Researcher: The target is a DUF6284 family protein from Micromonosporaceae: MGKVPLHSLDLGQEPSINDLAAIEREWPLIEAELAVLDAEIALIYAADRGGPSPLDWRRLRRAEARVTRVAAELAARPVAWKAVA

The starting minibinder is: SNQERMEELAERLEEQMEEVEELIEEAEANPDAPPEMLELMYSLREKMEQLFDIIVAKIEAGDDEGSAERVEQYAEMIEQMHRLIKTFARALQ

Backbone model:
């Protein structure tokens, strides 16, 4: 049985190695998702002030489009993760 | 009733926000936690608090069908942020 650490056999899928590195790789997607949440919160506040403007809705749509674009860009990256020590 | 459902949801959300405080405290104590991750956790906590305050205000203003639907929508946003914070916390373990 030689249980060689999965790092040496690395298939790019070991969860413990990739937890922080995976989050750092996905940092742009996380930031894009936060921008969607900001736009949604702005719409909620606008409802108290006469309702959302067309600009508020455009900002939400743009934030959602950015999430889609960033997600696609991340899916196109090689599976080689960005864990540079 | 819608009022009871909204109040039960608010109680669940309050528990999630208490958990978020605990997770942030654990991350602050962890020397391996990236400062950038802590900043994101703080930003998420702030957004969760903003939405929770809105939910509480709608519950206190009284129930109607439009308010219950909006409270549930806002709660889903809080739950999304809660799950992201838990993902960060899991990465530090």

Modeller: Every structure and binding outcome here comes from prediction, not from measurement.

Researcher: Round one is F88N. The binder's Phe88, on helix 3, rests against target Ile23 and Ile30. Does the replacement compromise recognition?

Modeller: Yes, predicted recognition suffers. No reliable pose emerges, probably because a small polar asparagine covers those isoleucines poorly.

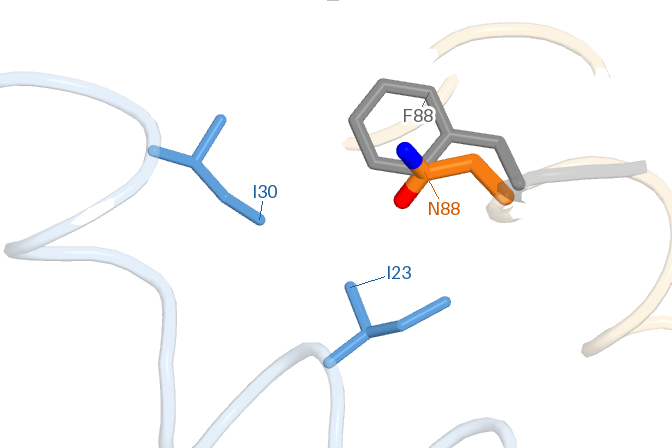
F88N near target Ile23 and Ile30, with the old side chain gray, the new one orange and target residues blue. These views use one predicted model apiece and draw its polar contacts as dashes; the text counts only contacts that most of the models share.

Researcher: The binder's loop residue Pro34 touches target Leu20. What happens to affinity with P34V?

Modeller: Predicted affinity falls. The variant has no dependable pose, so contacts cannot explain why.

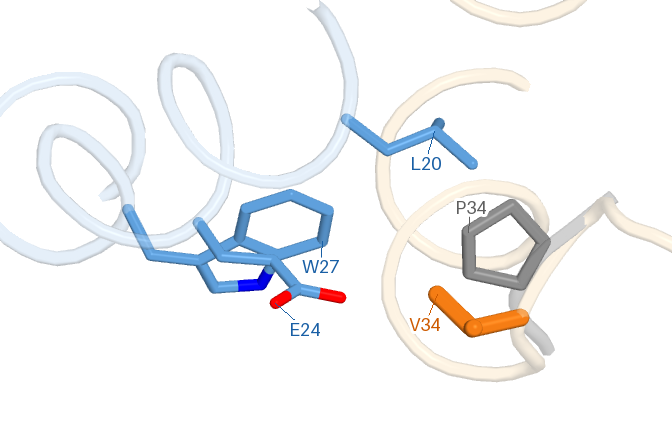
P34V with target Leu20, Glu24 and Trp27.

Researcher: Binder Leu84, on helix 3, grazes target Ile30. Would L84F be preferred over the baseline?

Modeller: No, the starting design is predicted to bind better. The pose is again uncertain; perhaps the ring fits poorly here.

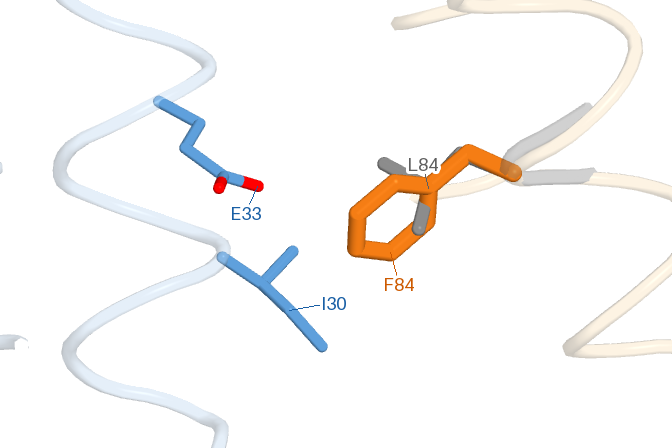
L84F with target Ile30 and Glu33.

Researcher: Binder Glu36, on helix 2, lies against target Trp27. Does E36K bring stronger binding?

Modeller: Yes, far stronger in the prediction, and it becomes the baseline. Lysine keeps the Trp27 contact and adds packing and a salt bridge with target Glu31. Offering that acid a positive charge in place of a negative one likely explains the gain.

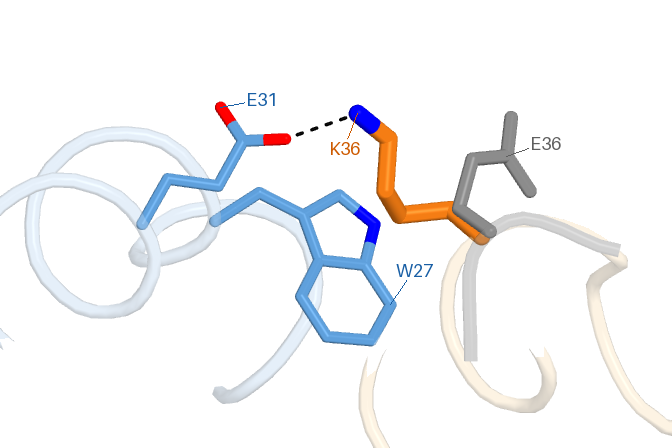
E36K with target Trp27 and Glu31.

Researcher: Binder Ala91, near the end of helix 3, touches target Leu20. True or false: A91Y changes binding very little.

Modeller: False; predicted binding deteriorates. Tyrosine reaches target Pro15, Asp19, Leu20 and Ile23, but binder Pro34 loses Leu20. The bulky ring may disturb neighbouring packing.

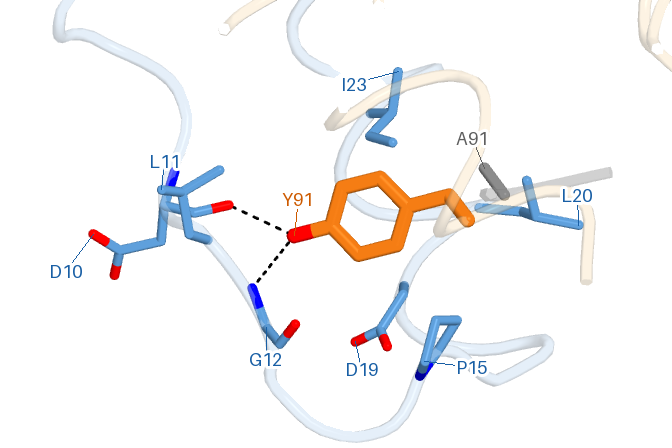
A91Y with target residues including Pro15, Asp19, Leu20 and Ile23.

Researcher: Binder Ser43, on helix 2, has no steady contact. On helix 3, Tyr74 meets target Ile44, and Gln80 meets target Leu6 and Leu9. Weaker or stronger with S43N+Y74F+Q80R?

Modeller: Stronger, as modelled, and all three carry forward. The pose shifts: Arg80 lies along target Leu37 and forms a salt bridge with Glu40, Phe74 keeps Ile44, and Asn43 has no steady partner. The charge pair and a less polar ring may both help, but their effects cannot be separated here.

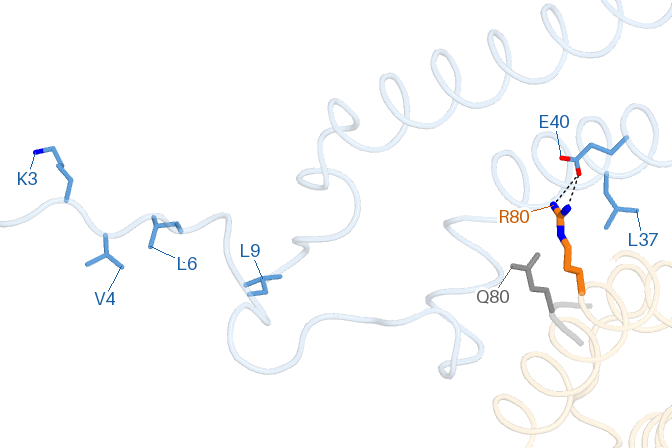
Q80R with target residues including Leu6, Leu9, Leu37 and Glu40.

Researcher: Binder Lys47, on helix 2, pairs with target Asp38. On helix 3, Arg70 touches target Ile44 and Ala47, and Gln73 also touches that isoleucine. Does K47E+R70Y+Q73I compromise recognition?

Modeller: No, predicted recognition is about the same, and the baseline stays. Binder Glu47 contacts target Leu34, Leu37 and Ile41, possibly offsetting repulsion from Asp38. Tyr70 keeps target Ala47, and Ile73 meets target Trp57.

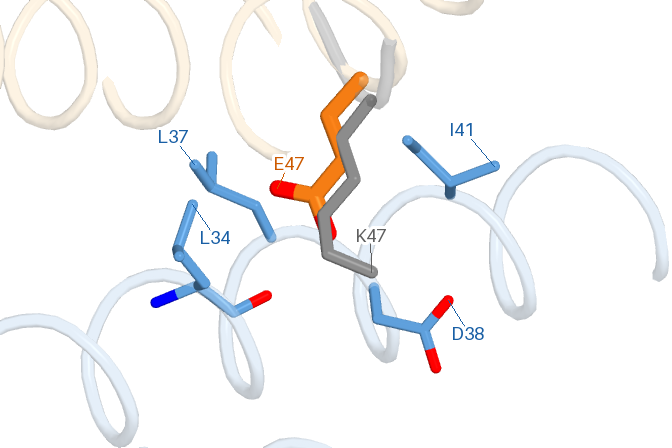
K47E with target Leu34, Leu37, Asp38 and Ile41.

Researcher: On binder helix 2, Lys36 touches target Trp27, Leu44 grazes target Leu34, and Lys47 pairs with target Asp38. What happens to affinity with K36F+L44V+K47G?

Modeller: Predicted affinity falls sharply. Phe36 meets target Ile23 and Trp27, Val44 meets Leu34, and Gly47 only brushes target Ile41. Losing two positive charges against an acidic surface could hurt, as could glycine loosening the helix.

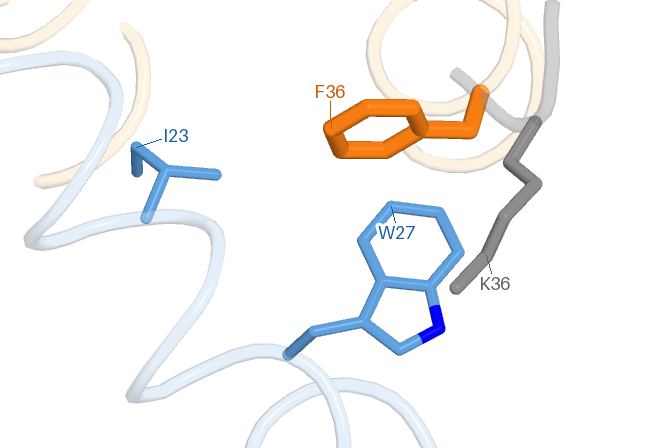
K36F with target Ile23 and Trp27.

Researcher: Binder Pro34 touches target Leu20, Arg70 touches target Ile44 and Ala47, and Ala91 now meets target Asp19 and Ile23. Would P34V+R70H+A91M be preferred?

Modeller: No; neither it nor the baseline is predicted to bind better. Val34 meets target Trp27, Met91 spans target Ile23, Glu26, Trp27 and Ile30, and His70 has no steady contact. Gains and losses may cancel. Valine at 34, harmful earlier, appears tolerable in this setting.

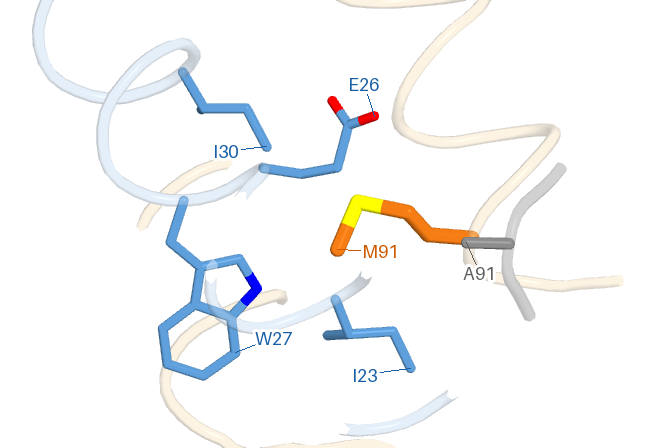
A91M with target Ile23, Glu26, Trp27 and Ile30.

Researcher: Binder Lys36 sits against target Trp27. Does K36L alone bring stronger binding?

Modeller: No, modelled binding weakens greatly. Leucine still touches Trp27, suggesting that packing is not enough. The positive charge probably matters, even though this baseline shows no steady salt bridge there.

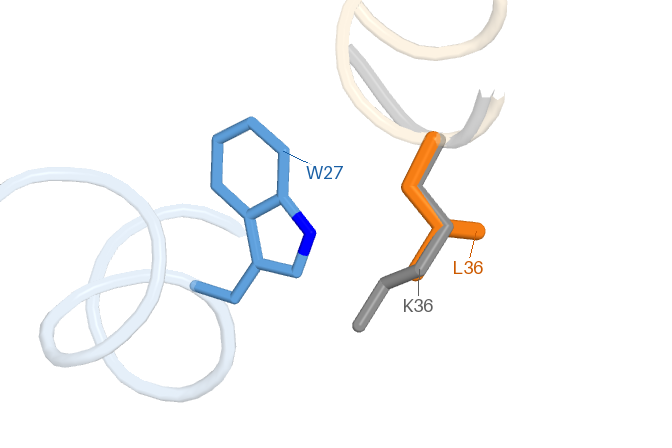
K36L with target Trp27.

Researcher: Binder Leu84 now rests on target Leu34. True or false: L84M changes binding very little.

Modeller: False; predicted binding deteriorates badly. Methionine also touches Leu34, so the contacts offer no explanation. With phenylalanine also unfavourable, the site may need leucine's shape.

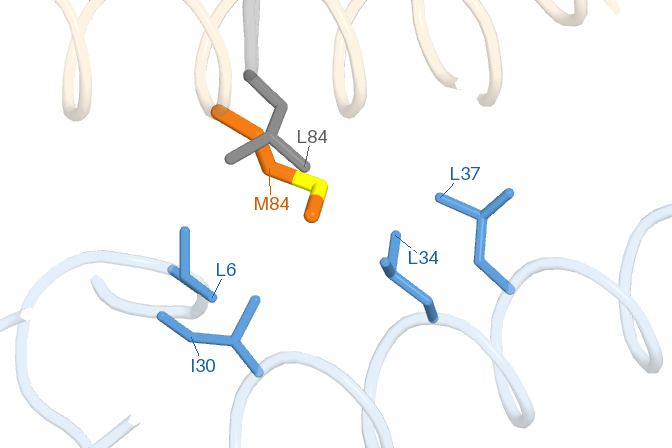
L84M with target Leu6, Ile30, Leu34 and Leu37.

Researcher: Gly66, in a binder loop, has no steady target contact. Weaker or stronger with G66V?

Modeller: Stronger by prediction, and it joins the baseline. Valine makes no steady contact either, so the effect may be indirect, perhaps through a stiffer loop.

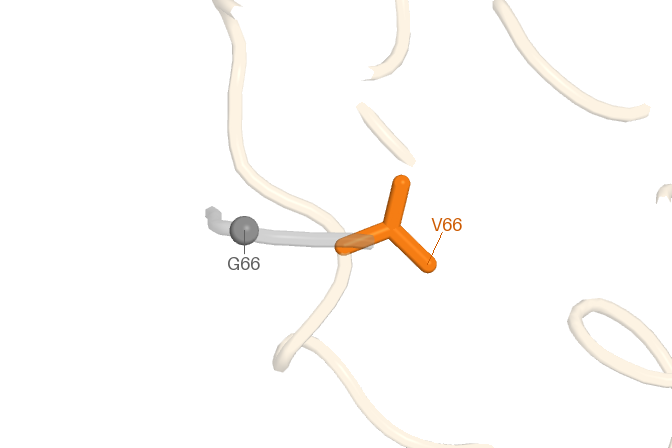
G66V, with no target residue close enough to draw.

Researcher: Binder Gln50, on helix 2, touches target Ile41. Does Q50E compromise recognition?

Modeller: No, computed recognition is essentially unaffected, and Gln50 stays. Glutamate keeps Ile41 and hydrogen-bonds to target Tyr45, while binder Arg83 loses its salt bridge to target Glu33, possibly an even trade.

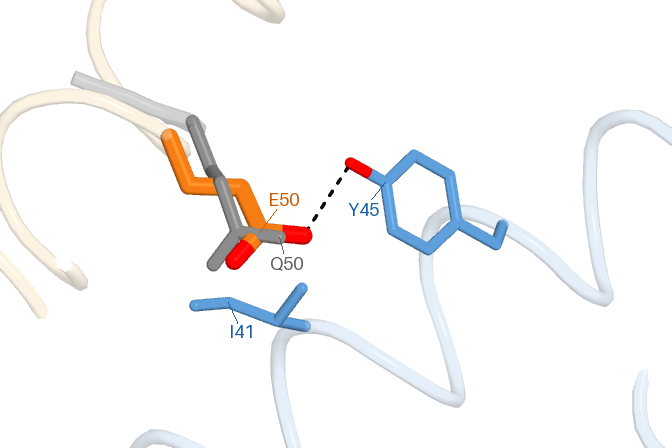
Q50E with target Ile41 and Tyr45.

Researcher: On binder helix 2, Met37 covers target Ile23 and Trp27, and Lys58 pairs with target Asp48. Arg90, on helix 3, skims target Asp19 and Glu26. What happens to affinity with M37K+K58L+R90L?

Modeller: Predicted affinity drops steeply. Lys37 only grazes Trp27, and neither leucine holds a contact. Lost hydrophobic packing and the lost salt bridge may both contribute.

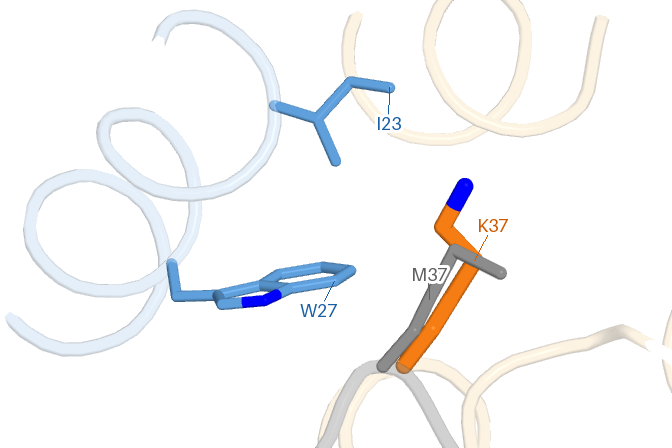
M37K with target Ile23 and Trp27.

Researcher: Binder Phe74 lies against target Ile44. Would F74K be preferred?

Modeller: No, the baseline is predicted to bind far better. Lysine still reaches Ile44, but the pose shifts, and binder Leu40, Asn43 and Gln50 each lose a contact. A charge probably suits this hydrophobic spot poorly.

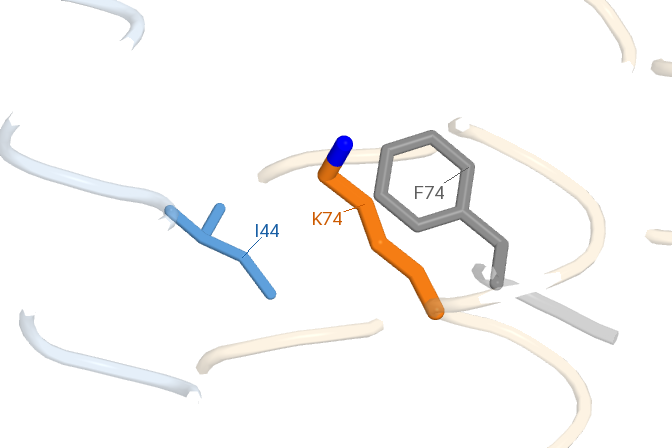
F74K with target Ile44.

Researcher: Binder Arg70 now only brushes target Ile44 and Ala47. Does R70V bring stronger binding?

Modeller: No; predicted binding roughly matches the baseline, which stays. Valine has no steady contact, suggesting that this position contributes little.

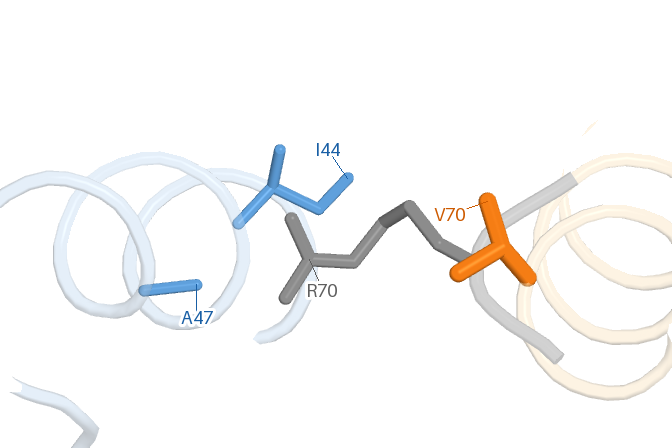
R70V with target Ile44 and Ala47.

Researcher: Binder Glu7, on helix 1, and Val66 have no steady contacts, while Phe74 meets target Ile44. True or false: E7K+V66E+F74Y changes binding very little.

Modeller: False; modelled binding deteriorates greatly. Tyr74 keeps Ile44, but binder Asn43, Gln50 and Arg80 lose packing contacts. Giving up the helpful Val66 or restoring the ring's hydroxyl could be responsible, though no replacement is isolated.

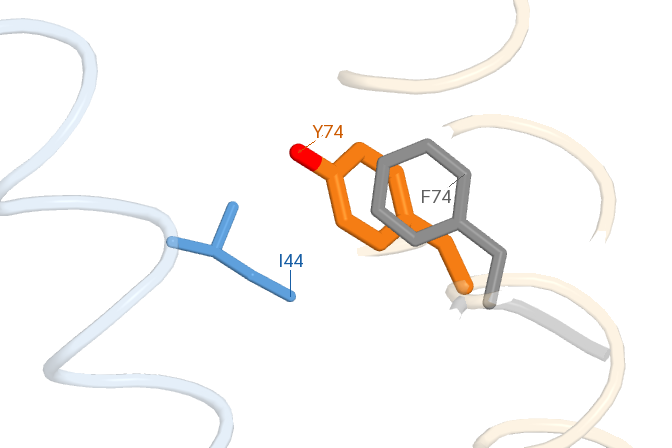
F74Y with target Ile44.

Researcher: Starting again from binder Phe74 against target Ile44, is F74L weaker or stronger?

Modeller: Neither, in the prediction, so Phe74 stays. Leucine only grazes Ile44, and binder Arg80 switches its salt bridge from target Glu33 to Glu40. Being nonpolar may matter more here than being aromatic.

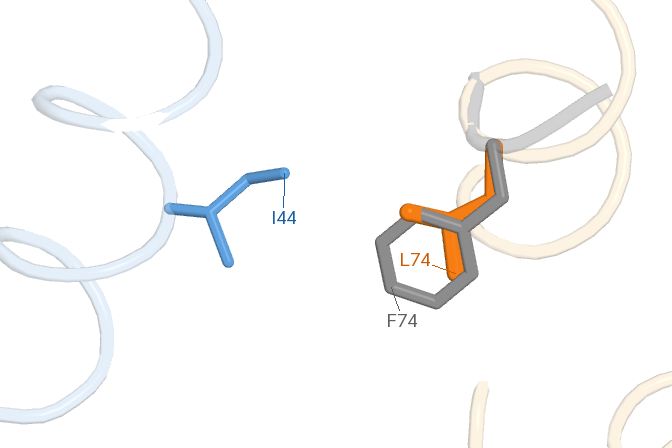
F74L with target Ile44.

Researcher: Which design is best overall?

Modeller: The one carrying E36K+S43N+G66V+Y74F+Q80R, predicted to bind far better than the start: SNQERMEELAERLEEQMEEVEELIEEAEANPDAPPKMLELMYNLREKMEQLFDIIVAKIEAGDDEVSAERVEQFAEMIERMHRLIKTFARALQ

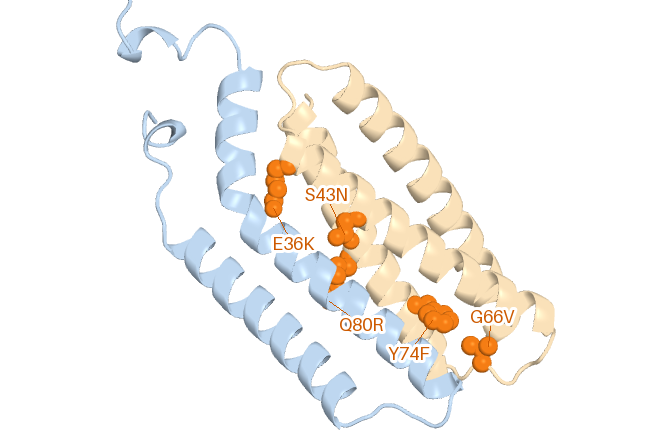
The final complex, with the target pale blue, the binder pale orange and side chains that differ from the start as orange spheres.

Researcher: What does this target want from a binder?

Modeller: The predictions favor two helices covering the target's hydrophobic stripe, from Leu20 to Tyr45, with positive charges beside its acids. On the binder, that means Phe88, Leu84 and a nonpolar phenylalanine or leucine at 74, supported by Met37, Leu40, Ile54, Met77 and Met81. Lysine at 36, facing target Trp27 and Glu31, gives the clearest gain. Binder Lys47 pairs with target Asp38, Lys58 with target Asp48, and Arg80 and Arg83 with target Glu33, though none is tested alone. Away from the interface, valine is favored over glycine at 66.

The predictions argue against glutamate or a hydrophobic residue at binder position 36, lysine at 74, phenylalanine or methionine at 84, asparagine at 88 and tyrosine at 91. Positions 50 and 70 appear more forgiving, and extra contacts alone do not ensure better predicted binding.